Researcher: The binder covers one face of a long helix in the septal ring factor of Gammaproteobacteria, along with neighbouring strands and loops.

The target is: MKQTREEVTTQKAELEEKQSQQQTLLYDQQAQQAKLEQARNERKKTLAGLESSIQEGQAQLGEMRANESKLRNSIARAAAAAKARAEKEAREAQAVRDKQQEASRKGTTYKPTENERSLMSRTGGLGSPRGQAYWPVRGSILHRYGEQLQGELRWKGIVIGASEGSEVKAIADGRVILADWLQGYGLVVVVEHGKGDMSLYGYNQSALVSVGTQVRAGQAIALVGSSGGQGRPSLYFEIRRQGQAVNPQPWLGR

The starting minibinder is: MSSSLFGFSERAAREFGQGAELHKRLSKEIEEHAPMFTEEDRERLAKLRSGFGKELEESRKELNEQ

Folding the sequences together gives this model.
Amino acid sequence: MKQTREEVTTQKAELEEKQSQQQTLLYDQQAQQAKLEQARNERKKTLAGLESSIQEGQAQLGEMRANESKLRNSIARAAAAAKARAEKEAREAQAVRDKQQEASRKGTTYKPTENERSLMSRTGGLGSPRGQAYWPVRGSILHRYGEQLQGELRWKGIVIGASEGSEVKAIADGRVILADWLQGYGLVVVVEHGKGDMSLYGYNQSALVSVGTQVRAGQAIALVGSSGGQGRPSLYFEIRRQGQAVNPQPWLGR
Amino acid sequence: MSSSLFGFSERAAREFGQGAELHKRLSKEIEEHAPMFTEEDRERLAKLRSGFGKELEESRKELNEQ
């Protein structure tokens, strides 16, 4: 009687232990399935996030390239539209120089008219840099030509800090060939000076002149703006010779 | 090679730099998560990253030609 009771008690304990072991195995299997599902969900979320970030980066880069292309095309159209007038004025300026040279050979002097002097001055180029040009605005130089801008990119001009609404001045006599609002640049004014020399004035809030306007050295042509992304009002200024950006500071002295 | 009348904007340079930094950061993140991805996933990401890298290189050339 007593041994049989202990036998039943032992078998009950073994059955209960076996049932507990089966329950543990079920919980472990369910935990493994939940872990696998969580890993799959994390993979899908991470993959989708990476793909989205790449696509957003490509879209932003594409927008940047489109904006730069629009600017380049606007300047190219402006230069092409101005080409015939520039060639005509260069021929007229040469005719004035020829009159002066012929008079000198005859021992006399040809006095050019005011219009002829203006024509010669605005078609004669910027010359060699000797500090003869006006500063386009007085202020602190925030960035210099050739300074590192971003990675391998370098500044192709200078940035001058000045108060918003400060007058931006033409550095030399010339003619306006572009005055247009361009996203990311503010108002851009381009002045041709003859002989393939041009000056560009960017980040402006407004223009005081229009395309085709003849300008004199020191004449106000725009107002300083804050569209330059410097976090302060500034002017972007660039000189190009035969399409090549050059250091503008050696010209600037007045 | 055609001459350009105008340089690039500071905004364009900043946006290019942001894209270059994003590409670098995404490349590192893809490598860190590589064990969780299938081979098909890795191939998809490699194509997208390479396409973005090619666009960055083309953009760098365009900006530097100014």

Modeller: Its two helices lie along the target helix, while its N-terminal loop reaches the strands. All structures and outcomes here come from computation, not measurement.

Researcher: Mutations refer to the binder, and contact partners to the target. What about E29Y and M36Y? E29 touches L50, and M36 touches E42, R43 and T46.

Modeller: The pair comes out behind the start in the prediction. Both tyrosines contact T46, but binder I30 and H33 lose their packing, perhaps crowded by the rings.

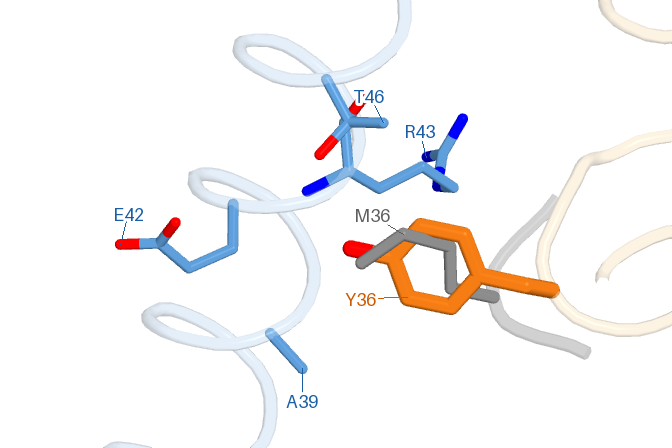
M36Y near target E42, R43 and T46, with the old side chain gray, the new orange and the target blue. These views use one predicted model apiece and draw its polar contacts as dashes; the text follows the consensus of the predictions, so the two can differ.

Researcher: And A13I, N64K and Q66M? A13 rests on L149; the others only graze the target.

Modeller: They are predicted to be neutral, so the start stays. I13 adds Q150 and L153, K64 pairs with E152, and M66 meets E68, without evident gain.

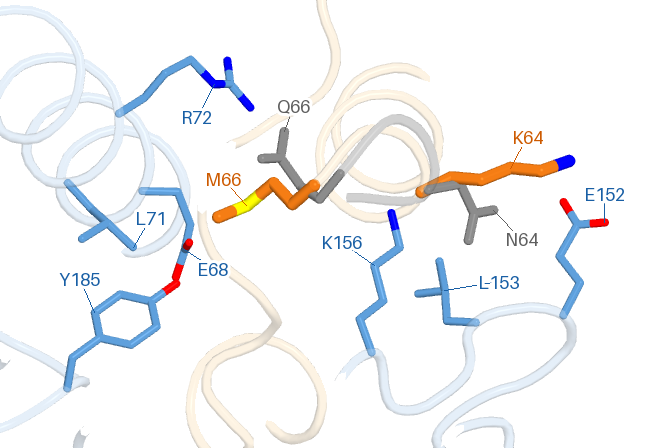
Q66M and N64K near target E68, E152 and K156.

Researcher: What about L5I, F16W and Q66M? L5 contacts I75, A79 and M198, F16 contacts L153, and Q66 brushes R72.

Modeller: The predicted effect is positive, making this the current lead. I5 has no stable contact, but W16 adds Q150 and M66 lies against E68 and R72. That broader packing may compensate.

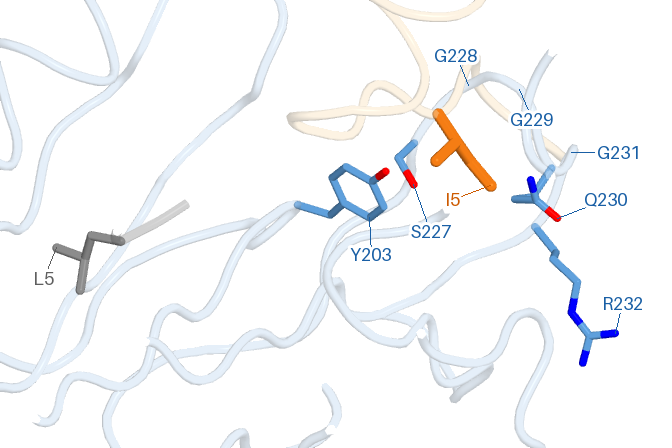
L5I with target Y203 and Q230, the old binder overlaid on the new pose.

Researcher: Then S59T and N64K? S59 touches R65, and N64's backbone bonds to K156.

Modeller: These come out ahead in the prediction and are kept. T59 adds L61, plausibly through its extra methyl, and K64 forms a salt bridge with E152. Either could be responsible.

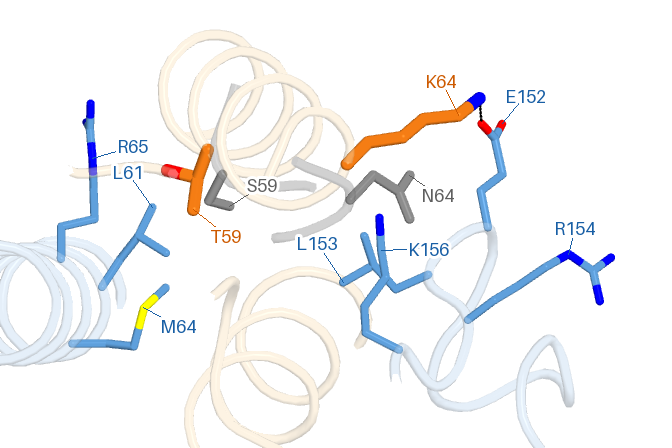
S59T and N64K near target L61, R65 and E152.

Researcher: How about F8P, E10I and E15Q? F8 contacts L149, L153 and K156, E10 hydrogen-bonds to Y203 and Q230, and E15 touches M64.

Modeller: They are predicted to be harmful. Q15 keeps M64, but I10 loses both hydrogen bonds. P8 gives up the ring's packing and a backbone bond to Y185. Both losses probably matter.

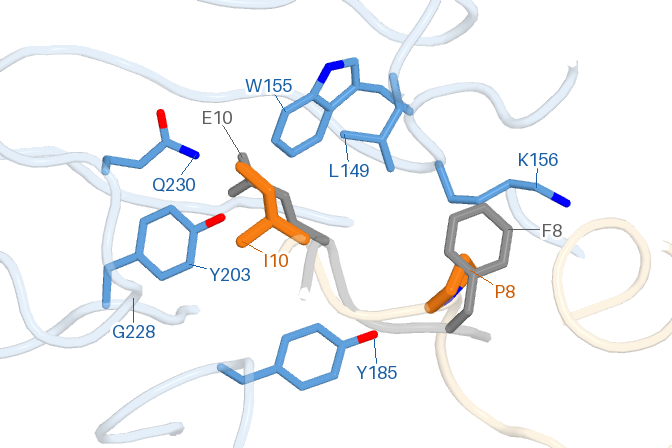
E10I and F8P near target W155, Y185 and Q230.

Researcher: R11T, R14Q and T59I? R11 lies against Q183 and G184, R14 skims L149 and Q150, and T59 touches L61 and R65.

Modeller: The predicted effect is negative. I59 adds M64 and Q14 stays peripheral, while T11 hardly reaches G184, suggesting threonine is too short there.

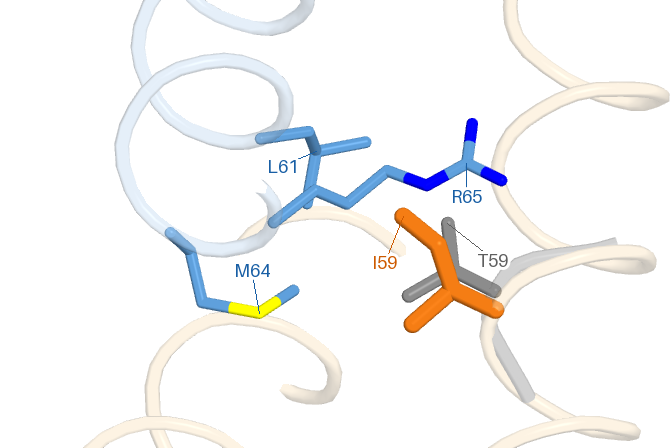
T59I near target L61, M64 and R65.

Researcher: What of G7R, F8Y and R14F? The G7 and F8 backbones bond to Y185, and R14 is marginal.

Modeller: This round falls far behind in the prediction. R7 meets R72, but both backbone bonds disappear, Y8 loses L153, and F14 finds no lasting partner. The loop may need glycine's flexibility.

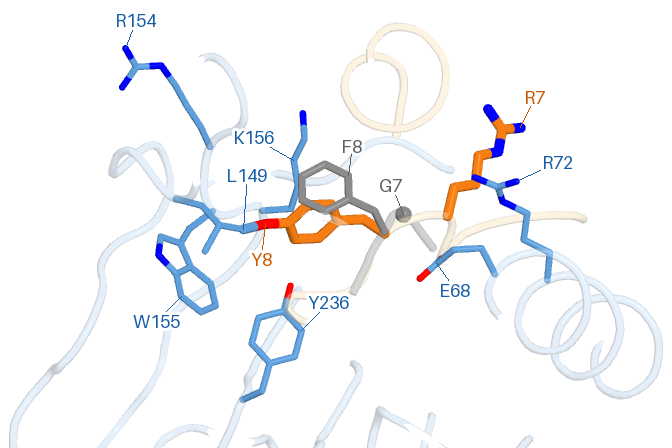
F8Y and G7R near target R72, L149 and K156.

Researcher: And R14F with D41E? R14 grazes Q150, while D41 pairs with R43 and touches L47.

Modeller: That is predicted to be deleterious. E41 keeps both contacts and F14 remains marginal. Binder F8 and T38 lose some packing, but the cause is unclear.

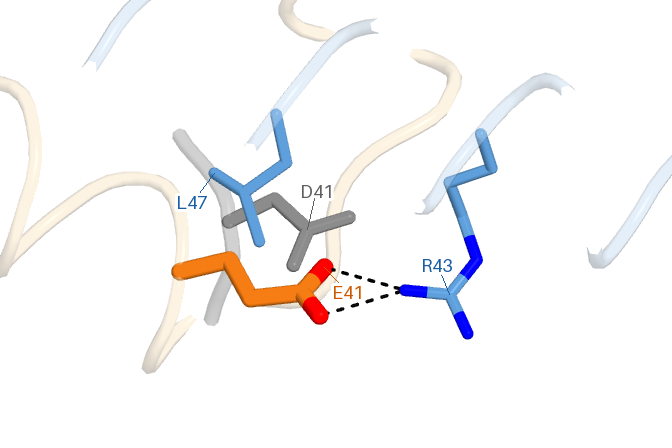
D41E beside target R43 and L47.

Researcher: M1Q and E10I? M1 touches A79, and E10 sits against W155, bonding to Y203 and Q230.

Modeller: They come out behind in the prediction. Q1 disengages, and I10 contacts L149 and W155. Nonpolar packing seems a poor substitute for glutamate's hydrogen bonds.

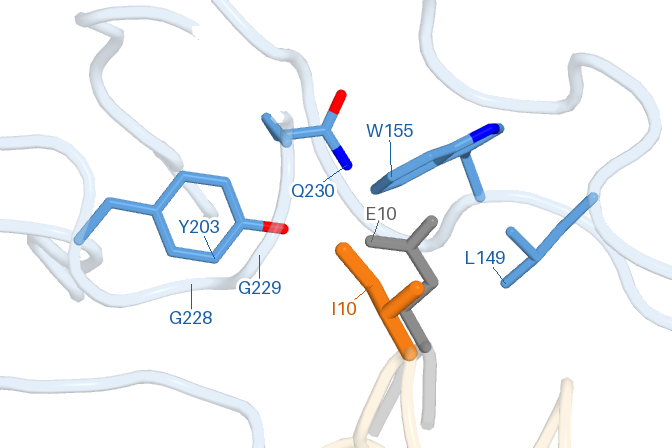
E10I near target W155, Y203 and Q230.

Researcher: What about L48N and R60A? L48 contacts E51 and I54, and R60 forms a salt bridge with E152.

Modeller: They are predicted to be harmless, but aren't adopted. N48 keeps I54, and A60 still touches E152. Binder K64, also paired with E152, may cushion the lost bridge.

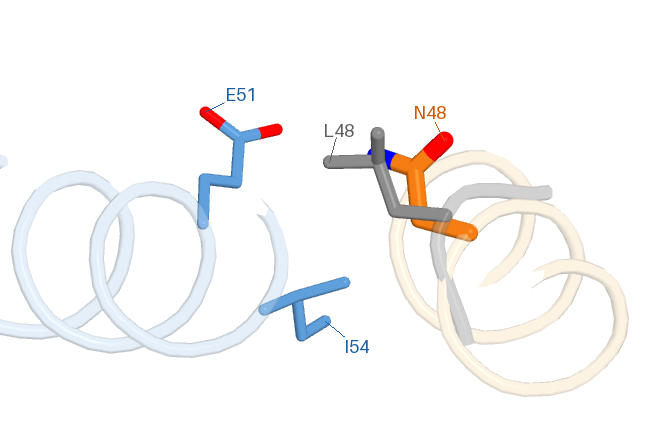
L48N beside target E51 and I54.

Researcher: I5L, A12I and M66Q? I5's backbone bonds to R240, A12 sits against M64 and E68, and M66 touches R72.

Modeller: The predicted effect is strongly negative. All three keep their partners, yet binder G7, F8 and S9 lose contacts. Perhaps the bulkier I12 displaces that loop.

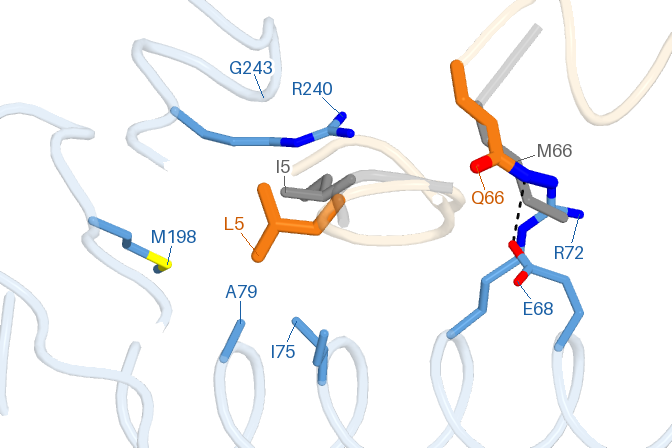
I5L and M66Q near target R72, I75 and R240.

Researcher: And A13F with T59Q? A13 touches L149; T59 touches L61 and R65.

Modeller: The prediction puts them far behind. Q59 keeps its partners, while F13 gains L153 and binder F8 loses L153 and K156. The two rings may compete for space.

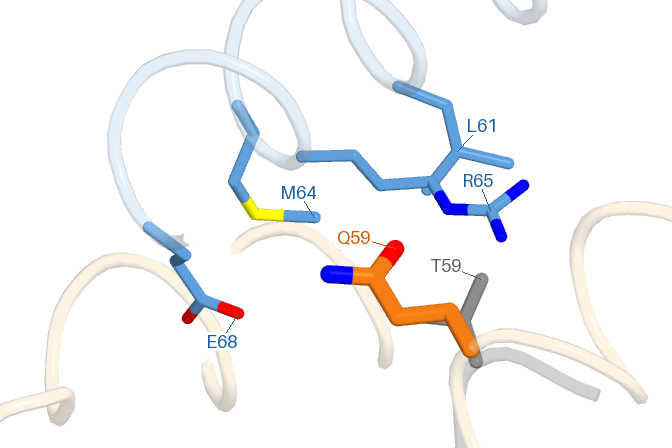
T59Q near target L61 and R65.

Researcher: How do S3E, G7D and H33Q fare? S3 is free, G7 bonds to Y185, and H33 touches T46.

Modeller: They are predicted to be very harmful. The binder shifts, D7 and Q33 lack stable contacts, and E3 only brushes L71. Losing glycine is again a plausible cause.

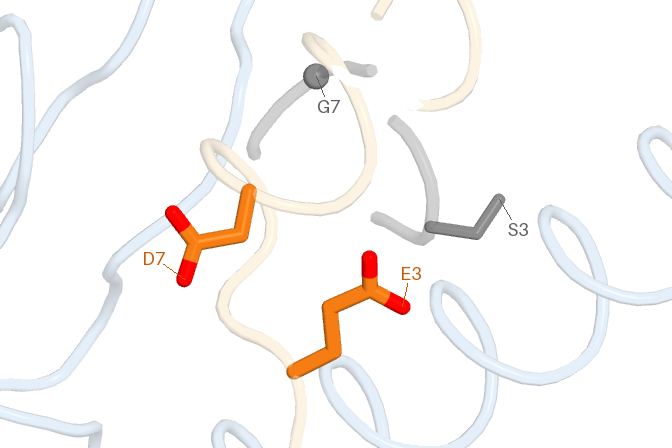
G7D and S3E, with the old binder overlaid on the new pose.

Researcher: S3K, I5L and R11K? S3 has no partner, I5 bonds to R240, and R11 contacts Q183 and G184.

Modeller: The predicted effect is neutral, and the current lead stands. K3 stays free, L5 adds I75, and K11 keeps G184. Leucine's apparent tolerance points toward A12I or M66Q in the earlier loss.

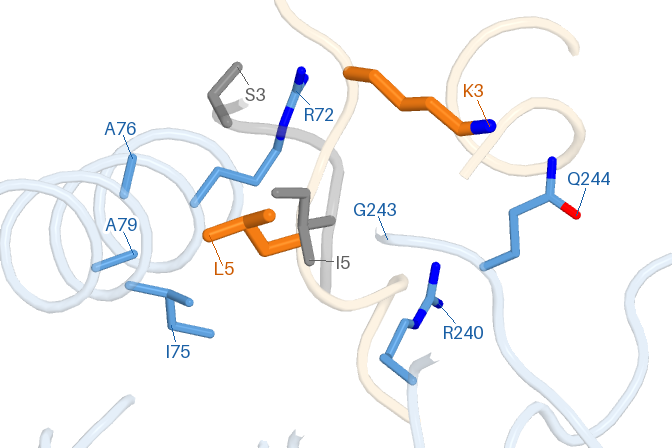
I5L and S3K near target I75 and R240.

Researcher: What about F6L, E15Q and D41E? F6 sits among I75, V190, M198, L200 and R240; E15 touches M64, and D41 pairs with R43.

Modeller: They are predicted to be beneficial and are carried forward. L6 contacts L71, I75, L182, Y185 and L200, while binder I5 gains A79, V190 and M198. Q15 and E41 keep their partners, so the likeliest explanation is that the smaller leucine lets two side chains share this hydrophobic patch.

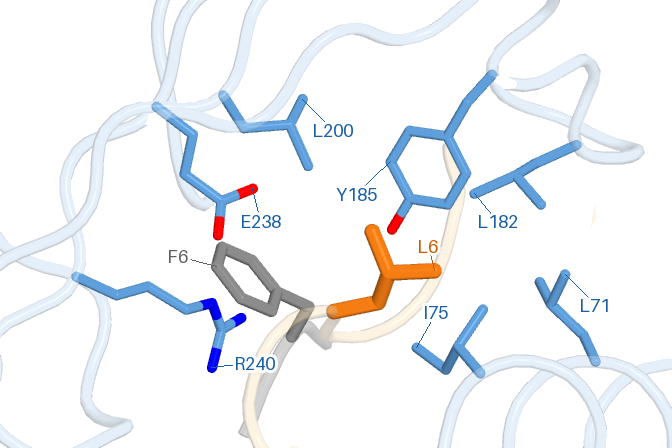
F6L among target L71, I75, L182, Y185 and L200.

Researcher: S9Y and M36A? S9 nestles against G184 and Y185, and M36 against R43 and T46.

Modeller: The predicted effect is sharply negative. Y9 turns to L149, R154 and K156, A36 scarcely reaches R43, and binder I5 and L6 lose packing. Tyrosine may be too large for serine's niche.

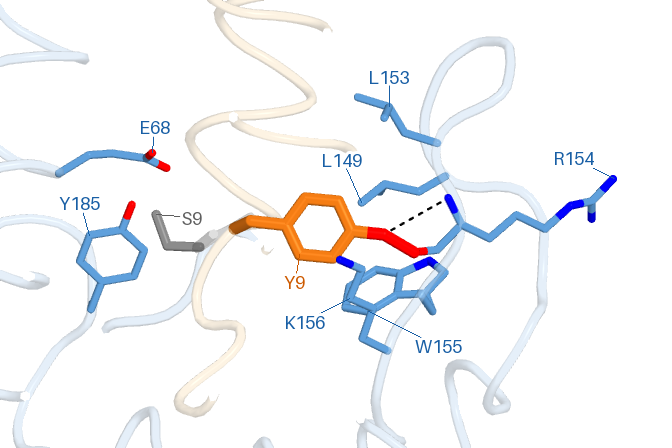
S9Y near target L149, R154, K156 and Y185.

Researcher: And E10I, Q15F and F52Q? E10 bonds to Q230, Q15 touches M64, and F52 covers I54, G57 and Q58.

Modeller: They are predicted to be highly deleterious. The binder moves: F15 adds Q60 and L61, but I10 loses Q230 and Q52 retains only I54. Weakening two anchors probably outweighs the new packing.

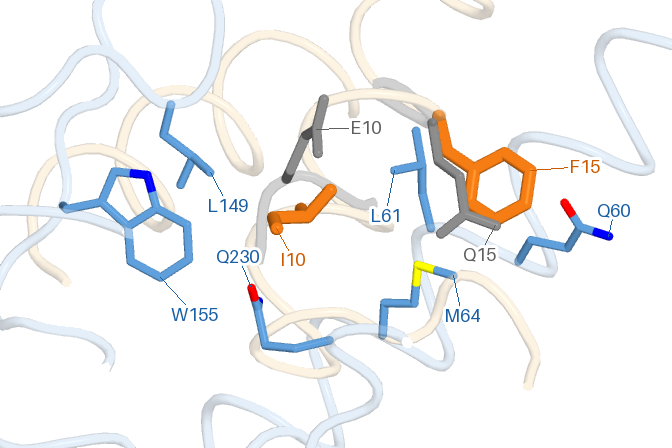
E10I and Q15F near target M64, W155 and Q230, the old binder overlaid on the new pose.

Researcher: Which design is best overall?

Modeller: The one carrying L5I, F6L, E15Q, F16W, D41E, S59T, N64K and Q66M, far ahead of the start in the prediction.

Its sequence is: MSSSILGFSERAARQWGQGAELHKRLSKEIEEHAPMFTEEERERLAKLRSGFGKELEETRKELKEM

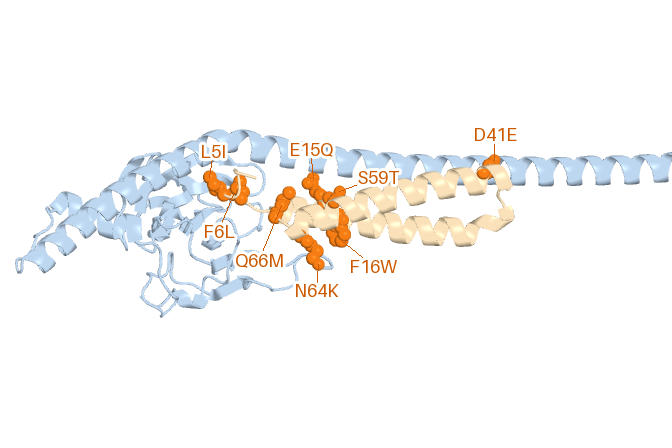
The final complex, target pale blue and binder pale orange, with mutated side chains as orange spheres.

Researcher: So what does this target want?

Modeller: The predictions favor aliphatic side chains at binder positions 5 and 6 for the patch around target I75, then G7, F8 and S9, whose backbones bond to target Y185. They favor binder E10 for hydrogen bonding to target Q230, and binder W16 against target Q150 and L153.

Along the target helix, they favor hydrophobic packing from binder F37, L45 and F52, with a compact T59. Binder E41, R44, E62 and K64 supply complementary charges for target R43, E51, R65 and E152, respectively.

They argue against replacing binder G7, proline at 8, isoleucine at 10, and bulk at 9 or 12 or a ring at 13. Since mutations come in groups, each single-position preference remains an inference.